# Editing a minibinder against acyl-coenzyme A thioesterase 13

Target, acyl-coenzyme A thioesterase 13 from Pentapetalae: MKKNPREHLRVTEQDTDRVTRLTIPPQPSEAHHSFYEDFTLQGIRVDRFQPGSISCSFTVPPRLTDRNGNMAVGAIANLVDEIGATVVHEKDAPMNVSVDMSIAYVSTAKLNDELEISAKLLGGKGFVKGTLVVLKNKTTGEVIAEGRHSLFCRTRSRI

Starting binder, 75 residues: LKHQTINFAGMSADEIVEAAKNVVKEYLKKRKEKGDDKGLFSAPFLNDLLKNADKSKDNLRLVQGIFLFIFFFLQ

The predicted pose of the binder on its target:
């Protein structure tokens, strides 16, 4: 169960060889994790993690690019979603839920680009917390995309 | 610069799954009308994602993630 950010992202590393060898669709049943998490996150590495912030490294893989070698908008959006959620997650709490998400696509990323994906908690009001996720090209410093993600953080799934 | 916004406020898991089904339906209809536009994902794969969403409605966060995957990858 992927409740803590390092365990969640670490399982993705262990699945790297499995995912790169799979033909799609990979999952035989409604088991314990979703395909889209594995498809998007495989290869991500956590560089720093502390309360309210996270920084990751990610090399753009072929599976997340279009025919021109450009990183798909869907891959960027899913990284904003997954990485942004990690900075508001509390241990042993039920998962937070998304309220809204806004993404500005500033430039493109290419196959094999090394990205820094960082997220930080901006603050909150009531039960809603806001986060900022930024994807940058590690080599050039160019911003690829910026995502703002609001999550509702009091909801506990009791059942 | 391109900018996209998604708002889940007030949406149930059922409503989100239905929205995802509609996105896939429209995408596949447009591919059929074009004849041979090969998208990144096959129809069986997309339908399998919809099954996973439908079976996971007690996990709203997961349903939202599957919707975002479908919505943004099929644009």
């Amino acid at each position: 169960m992927k409740k803590n950010p390092r365990e969640h992202l670490r399982v993705t590393e262990q699945d790297t060889d499995r995912v790169t060898r799979l033909t799609i669709p990979p999952q035989p049943s409604e088991a314990h994790h979703s395909f889209y998490e594995d498809f998007t996150l495989q290869g991500i590495r956590v560089d720093r993690f502390q309360p309210g912030s996270i920084s990751c490294s990610f090399t753009v893989p072929p599976r997340l690019t279009d025919r021109n070698g450009n990183m798909a908008v869907g891959a960027i959006a899913n990284l904003v979603d997954e990485i942004g959620a990690t900075v508001v997650h509390e241990k042993d709490a039920p998962m937070n839920v998304s309220v809204d998400m806004s993404i500005a696509y500033v430039s493109t990323a290419k196959l094999n680009d090394e990205l820094e994906i960082s997220a930080k908690l901006l603050g909150g009001k009531g039960f809603v917390k806001g986060t900022l996720v930024v994807l940058k090209n590690k080599t050039t410093g160019e911003v690829i995309a910026e995502g703002r993600h609001s999550l509702f953080c009091r909801t506990r799934s009791r059942i | 610069l391109k900018h996209q916004t998604i708002n889940f406020a007030g949406m149930s898991a059922d409503e989100i799954v239905e929205a995802a089904k509609n996105v896939v339906k429209e995408y596949l209809k447009k591919r059929k009308e074009k004849g041979d536009d090969k998208g990144l994902f096959s129809a069986p794969f997309l339908n399998d994602l919809l099954k996973n969403a439908d079976k996971s409605k007690d996990n709203l966060r997961l349903v939202q993630g599957i919707f975002l995957f479908i919505f943004f990858f099929l644009q």

The binder's first strand paired with the target strand running from Val99 to Tyr105. Its third helix lay across a mixed target surface: aromatic Tyr36 and Phe39, small Gly74 and Ala75, and acidic Glu37, Asp81 and Glu82. All structures and binding outcomes here were predicted, with no measurements behind them.

Each mutant was built from the incumbent, the best design so far, and compared with it. Edited residues belong to the binder, and their contact partners to the target.

## Mutant 1

Aspartate 58 was changed to serine and glycine 65 to phenylalanine. Asp58 had no lasting contact, while Gly65 grazed Tyr36, Asn78 and Asp81. Predicted binding was reduced, and no reliable pose emerged. A bulky ring may have suited the acidic surroundings poorly, though neither edit was tested alone.

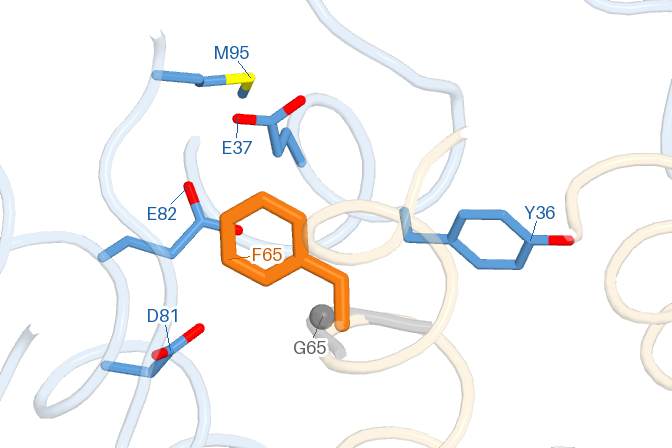
Glycine 65 (gray) to phenylalanine (orange), with target Tyr36, Glu37, Asp81 and Glu82 in blue. Dashes in these pictures mark polar contacts in a single prediction; some don't hold up in repeat predictions, and the text doesn't count them.

## Mutant 2

Glycine 65, in the same glancing position, went to lysine. This mutant ranked better and became the incumbent. Lys65 formed salt bridges with Glu37 and Glu82, and binder Leu49 and Asn52 gained contacts with Tyr36. A long, positive side chain probably complemented acids that glycine could not reach.

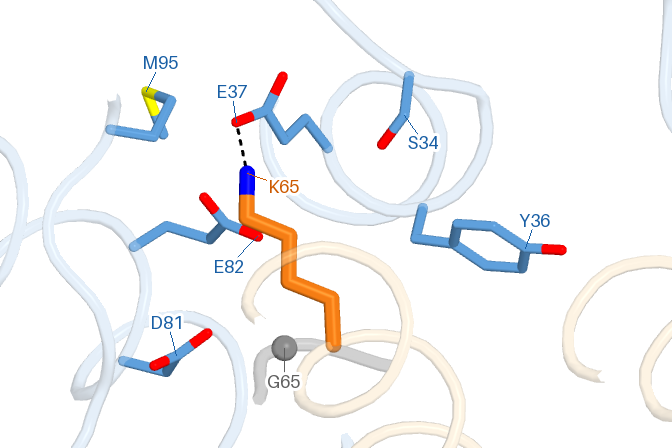
Glycine 65 to lysine, with target Tyr36, Glu37, Asp81 and Glu82.

## Mutant 3

The edits were aspartate 36 to glutamate, lysine 65 to leucine and phenylalanine 72 to histidine. Asp36 had no regular partner, Lys65 bridged Glu37 and Glu82, and Phe72 rested against Gly74, Ala77 and Met101. The calculation strongly disfavored the combination and could not place it reliably. Lost salt bridges and a more polar ring were both plausible causes.

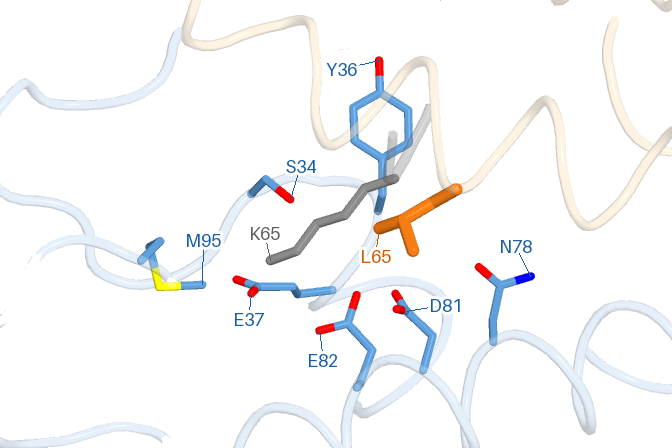
Lysine 65 to leucine, overlaid on the incumbent's pose near target Glu37 and Glu82.

## Mutant 4

Isoleucine 6, whose backbone hydrogen-bonded to that of Met101, was shortened to valine. Predicted binding was essentially unchanged, and the incumbent stayed. Val6 kept the bond, consistent with both residues being branched and well suited to strands.

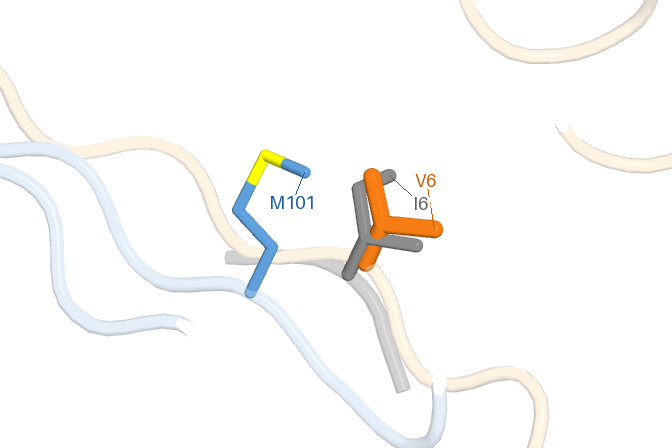
Isoleucine 6 to valine, beside target Met101.

## Mutant 5

Alanine 9, backbone-bonded to Val99, became serine. The mutant ranked about the same and was not kept. The bond persisted, presumably because it needed no particular side chain, although binder Phe41 lost touch with Phe39.

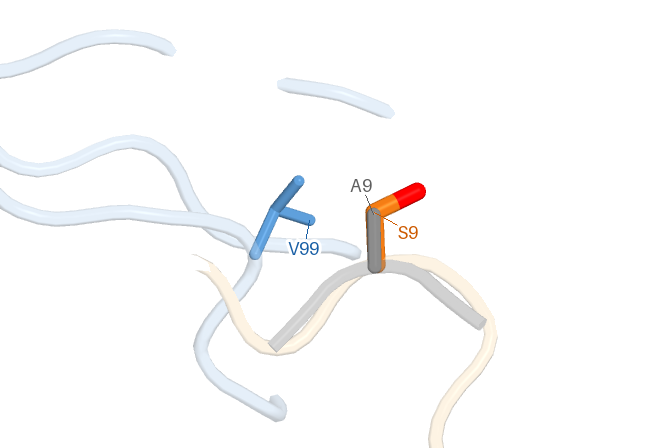
Alanine 9 to serine, beside target Val99.

## Mutant 6

Leucine 49 went to phenylalanine and glutamine 64 to leucine. Leu49 had touched Ile24 and Tyr36; Gln64 had lain against Val97 and hydrogen-bonded to the Ser98 backbone. Predicted binding was sharply reduced, leaving no dependable pose. Leucine's side chain cannot make that bond, and the larger ring may have crowded its neighbors.

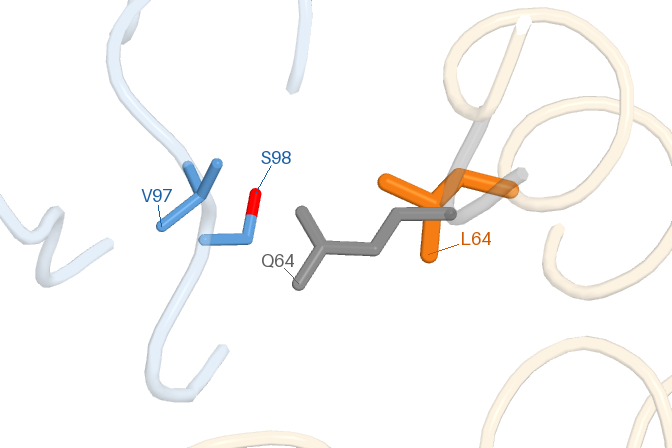
Glutamine 64 to leucine, overlaid on the incumbent's pose near target Val97 and Ser98.

## Mutant 7

Phenylalanine 8, which covered Ser98 and shared a backbone hydrogen bond with Val99, was changed to serine. This single edit ranked far worse, and the binder's placement became uncertain. The ring probably anchored the end of the paired strand or supported the binder's own fold.

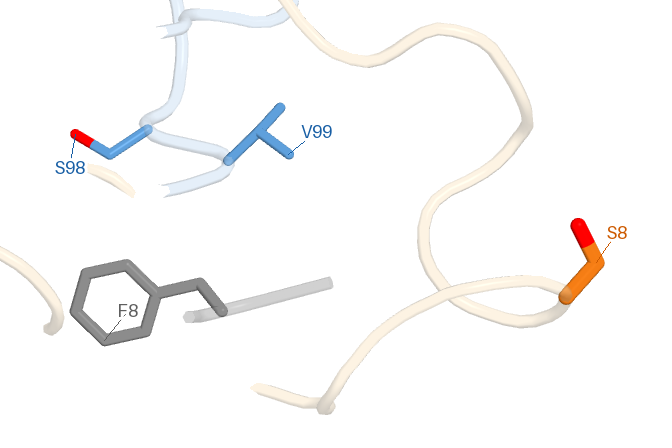
Phenylalanine 8 to serine, overlaid on the incumbent's pose near target Ser98 and Val99.

## Mutant 8

Leucine 60, touching Val97, went to valine, and phenylalanine 69, touching Tyr36 and Phe39, went to arginine. The modelled interaction got weaker. Val60 still reached Val97, while Arg69 left Phe39, added hydrogen bonds and formed salt bridges with Asp81 and Glu82. These may not have repaid the cost of burying a charge and losing aromatic packing.

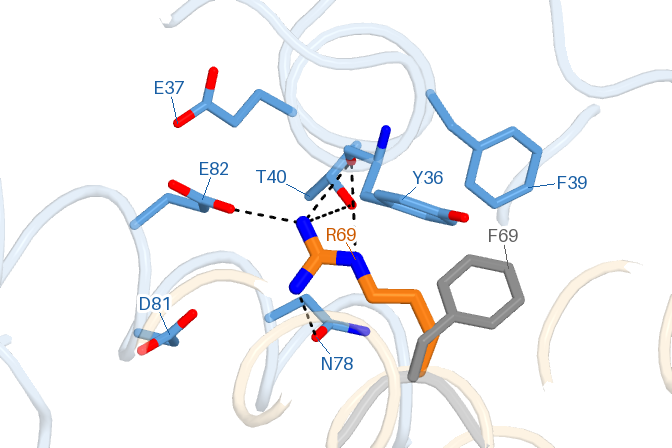
Phenylalanine 69 to arginine, with target Tyr36, Phe39, Asp81 and Glu82.

## Mutant 9

Glutamine 4 went to glutamate, lysine 30 to leucine and phenylalanine 72 to alanine. Gln4 had bonded to Ile103 and Tyr105, Lys30 had no stable partner, and Phe72 had met Gly74, Ala77 and Met101. The calculation disfavored this mutant. Glu4 preserved the bonds and Leu30 remained unengaged, but Ala72 reached only Gly74, making the missing ring the likeliest cause.

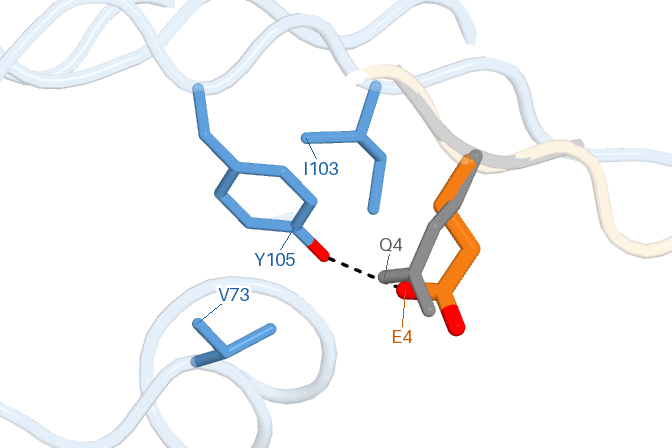
Glutamine 4 to glutamate, with target Val73, Ile103 and Tyr105.

## Mutant 10

The edits were phenylalanine 41 to aspartate, lysine 65 to tyrosine and phenylalanine 72 to leucine. Phe41 had touched Phe39, Lys65 the glutamates, and Phe72 the patch around Ala77. The mutant ranked far worse, with no trustworthy pose. It probably sacrificed both charge pairing and nonpolar packing, in unknown proportions.

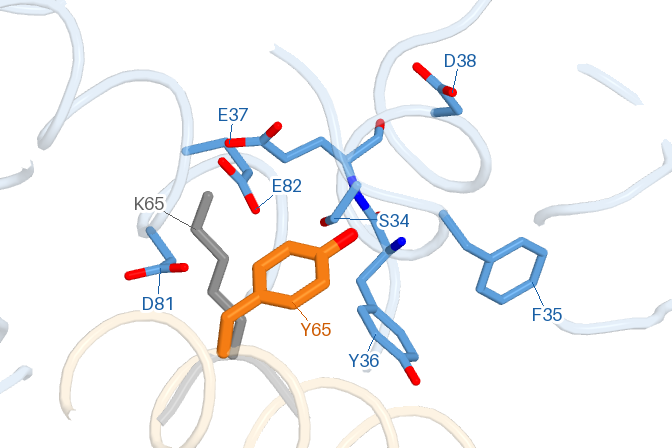
Lysine 65 to tyrosine, overlaid on the incumbent's pose near target Glu37, Asp81 and Glu82.

## Mutant 11

Phenylalanine 45, nestled against Leu22 and Phe35, became tyrosine. Predicted binding was reduced. Tyr45 touched Ile24 instead, and binder Phe41 lost Phe39. The added hydroxyl apparently fitted this greasy patch poorly and displaced the ring.

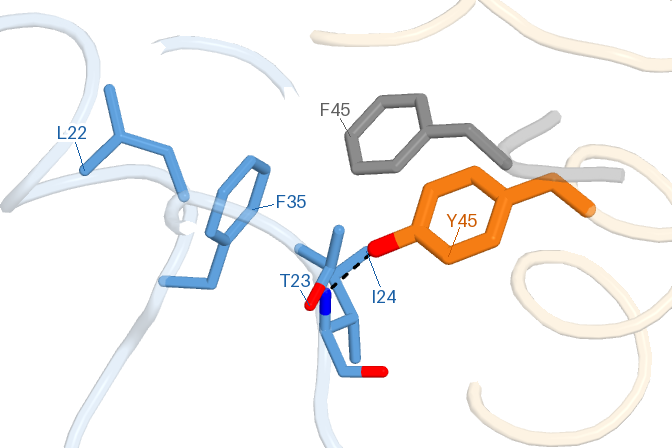
Phenylalanine 45 to tyrosine, with target Leu22, Ile24 and Phe35.

## Mutant 12

Leucine 40, a loop residue without a consistent partner, went to lysine, and leucine 68, against Asp81, went to isoleucine. The modelled interaction got stronger, and both edits were carried forward. Lys40 hydrogen-bonded to the backbones of Arg63 and Thr65, while Ile68 added contact with Met101. Either the loop attachment or the extra packing could have helped.

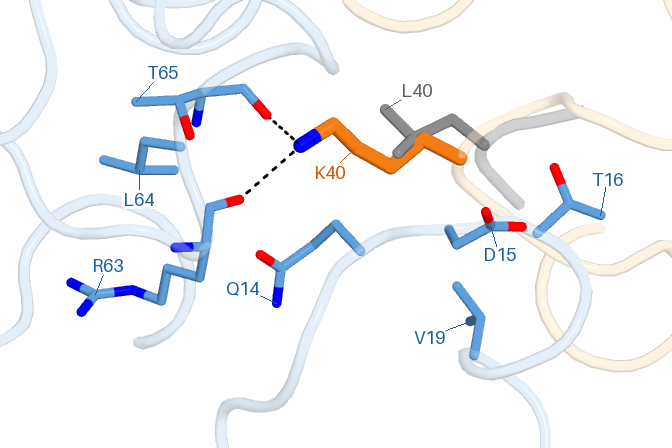
Leucine 40 to lysine, with target Arg63, Leu64 and Thr65.

## Mutant 13

Alanine 9 went to isoleucine, lysine 38 to aspartate and phenylalanine 73 to tyrosine. Ala9 had bonded to the Val99 backbone, Lys38 had brushed Arg67, and Phe73 had covered Phe39, Ala72, Gly74 and Ala75. Predicted binding improved, giving a new incumbent.

Ile9 leaned on Val99, Asp38 formed a salt bridge with Arg67, and Tyr73 kept the ring's contacts except Phe39. Replacing a like charge with an opposite one was an appealing explanation, but no edit was isolated.

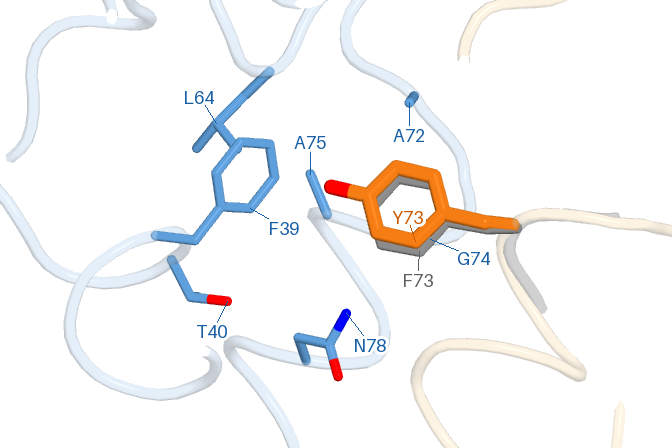
Phenylalanine 73 to tyrosine, with target Phe39, Ala72, Gly74 and Ala75.

## Mutant 14

Lysine 40, bonded to Arg63 and Thr65, went to arginine; isoleucine 68, against Asp81 and Met101, went to glutamate. The pair ranked worse. Arg40 retained the bonds, whereas Glu68 lost Met101 and placed a negative charge beside Asp81, suggesting repulsion as the cause.

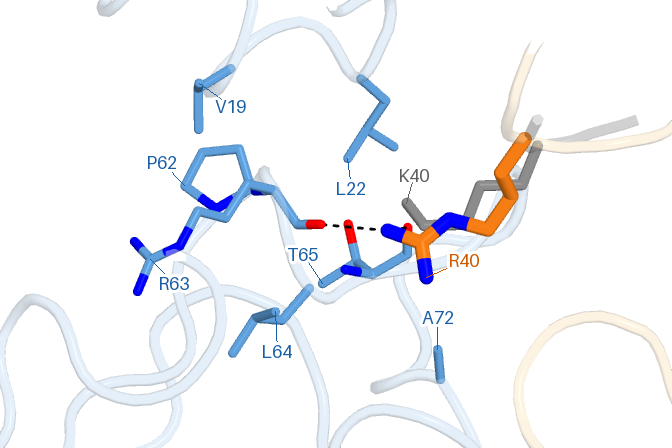
Lysine 40 to arginine, with target Arg63, Leu64 and Thr65.

## Mutant 15

Tyrosine 73, spread over Ala72, Gly74 and Ala75, was changed to asparagine. The modelled interaction got much weaker. Asn73 touched only Gly74, and binder Thr5, Ile6 and Asn7 lost packing along the target strand. A broad ring seemed necessary to cover these small residues and seat the binder.

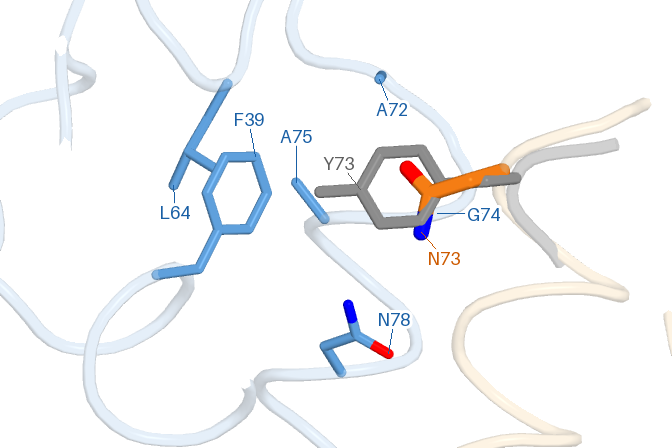
Tyrosine 73 to asparagine, with target Ala72, Gly74 and Ala75.

## Mutant 16

The edits were glutamine 4 to phenylalanine, asparagine 7 to alanine and phenylalanine 72 to glutamate. Gln4 had bonded to Ile103 and Tyr105, Asn7 had touched Asp100, and Phe72 had met Ala77, Met101 and Ile103. The calculation heavily disfavored the mutant and found no convincing pose. A charge in that nonpolar patch was probably costly, though the strand edits may have contributed.

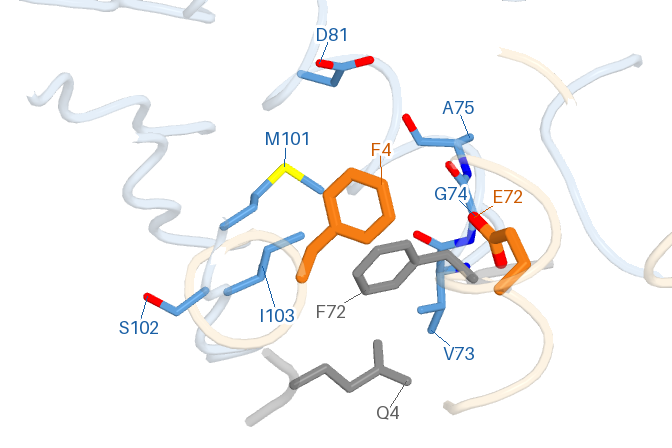
Glutamine 4 to phenylalanine and phenylalanine 72 to glutamate, overlaid on the incumbent's pose near target Gly74, Met101 and Ile103.

## Mutant 17

Isoleucine 6, by now both bonded to and pressed against Met101, went to valine. Tyrosine 73, over Ala72, Gly74 and Ala75, returned to phenylalanine. Predicted binding was reduced. Phe73 regained Phe39, but Val6 kept only its backbone bond, and binder Phe69 lost Tyr36. Valine may have cost more than in mutant 4 because there was now packing to lose.

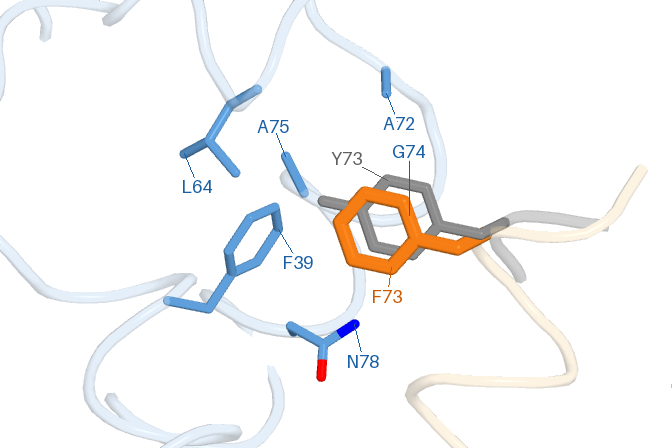
Tyrosine 73 to phenylalanine, with target Phe39, Ala72, Gly74 and Ala75.

## Mutant 18

Lysine 2 went to leucine, leucine 62 to lysine and tyrosine 73 to phenylalanine. Lys2 had paired with Tyr105, Leu62 had touched Tyr36, and Tyr73 had covered the patch around Gly74. Predicted binding was about unchanged, so the incumbent stayed. Leu2 held the pairing, Lys62 only skimmed Tyr36, and Phe73 exchanged Ala72 for Phe39 and Leu64. Unless the edits offset each other, the hydroxyl at position 73 mattered little.

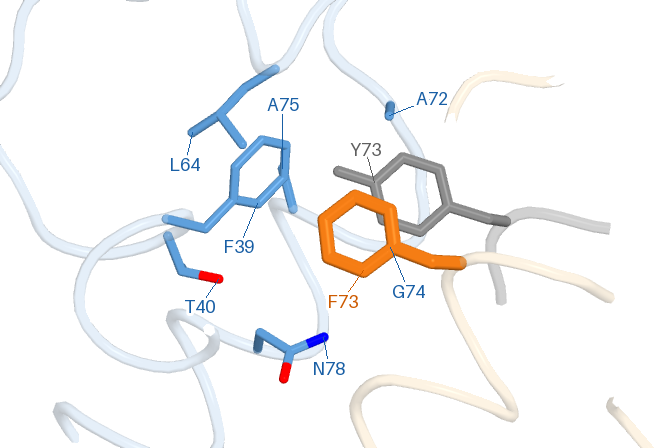
Tyrosine 73 to phenylalanine, with target Phe39, Leu64, Gly74 and Ala75.

## The final design

Mutant 13 was the overall best and ranked far better than the start. It carried alanine 9 to isoleucine, lysine 38 to aspartate, leucine 40 to lysine, glycine 65 to lysine, leucine 68 to isoleucine and phenylalanine 73 to tyrosine.

Final sequence: LKHQTINFIGMSADEIVEAAKNVVKEYLKKRKEKGDDDGKFSAPFLNDLLKNADKSKDNLRLVQKIFIFIFFYLQ

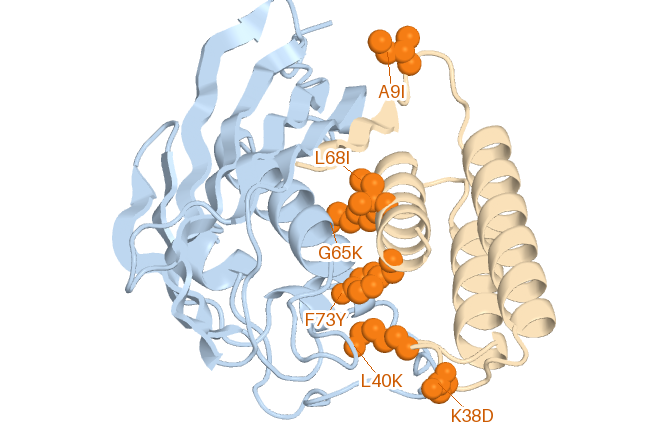
The final complex, with the target pale blue, the binder pale orange and side chains that differ from the start as orange spheres.

## What this target wants from a binder

The predictions favored a binder strand paired with target Val99 to Tyr105 and followed by phenylalanine at binder position 8. They also favored aromatic rings at binder positions 69, 72 and 73 and phenylalanine over tyrosine at 45, with single edits supporting 8, 45 and 73.

The clearest predicted gain came from binder Lys65, between target Glu37 and Glu82. Binder Asp38 facing Arg67, Lys40 bonding to the target loop, and isoleucines at 9 and 68 were favored only as parts of combinations.

The calculations argued against replacing the binder's interface rings with small or charged residues, putting an acid at 68 beside target Asp81, or placing bulky uncharged side chains at 65, although much of that evidence came from combined edits.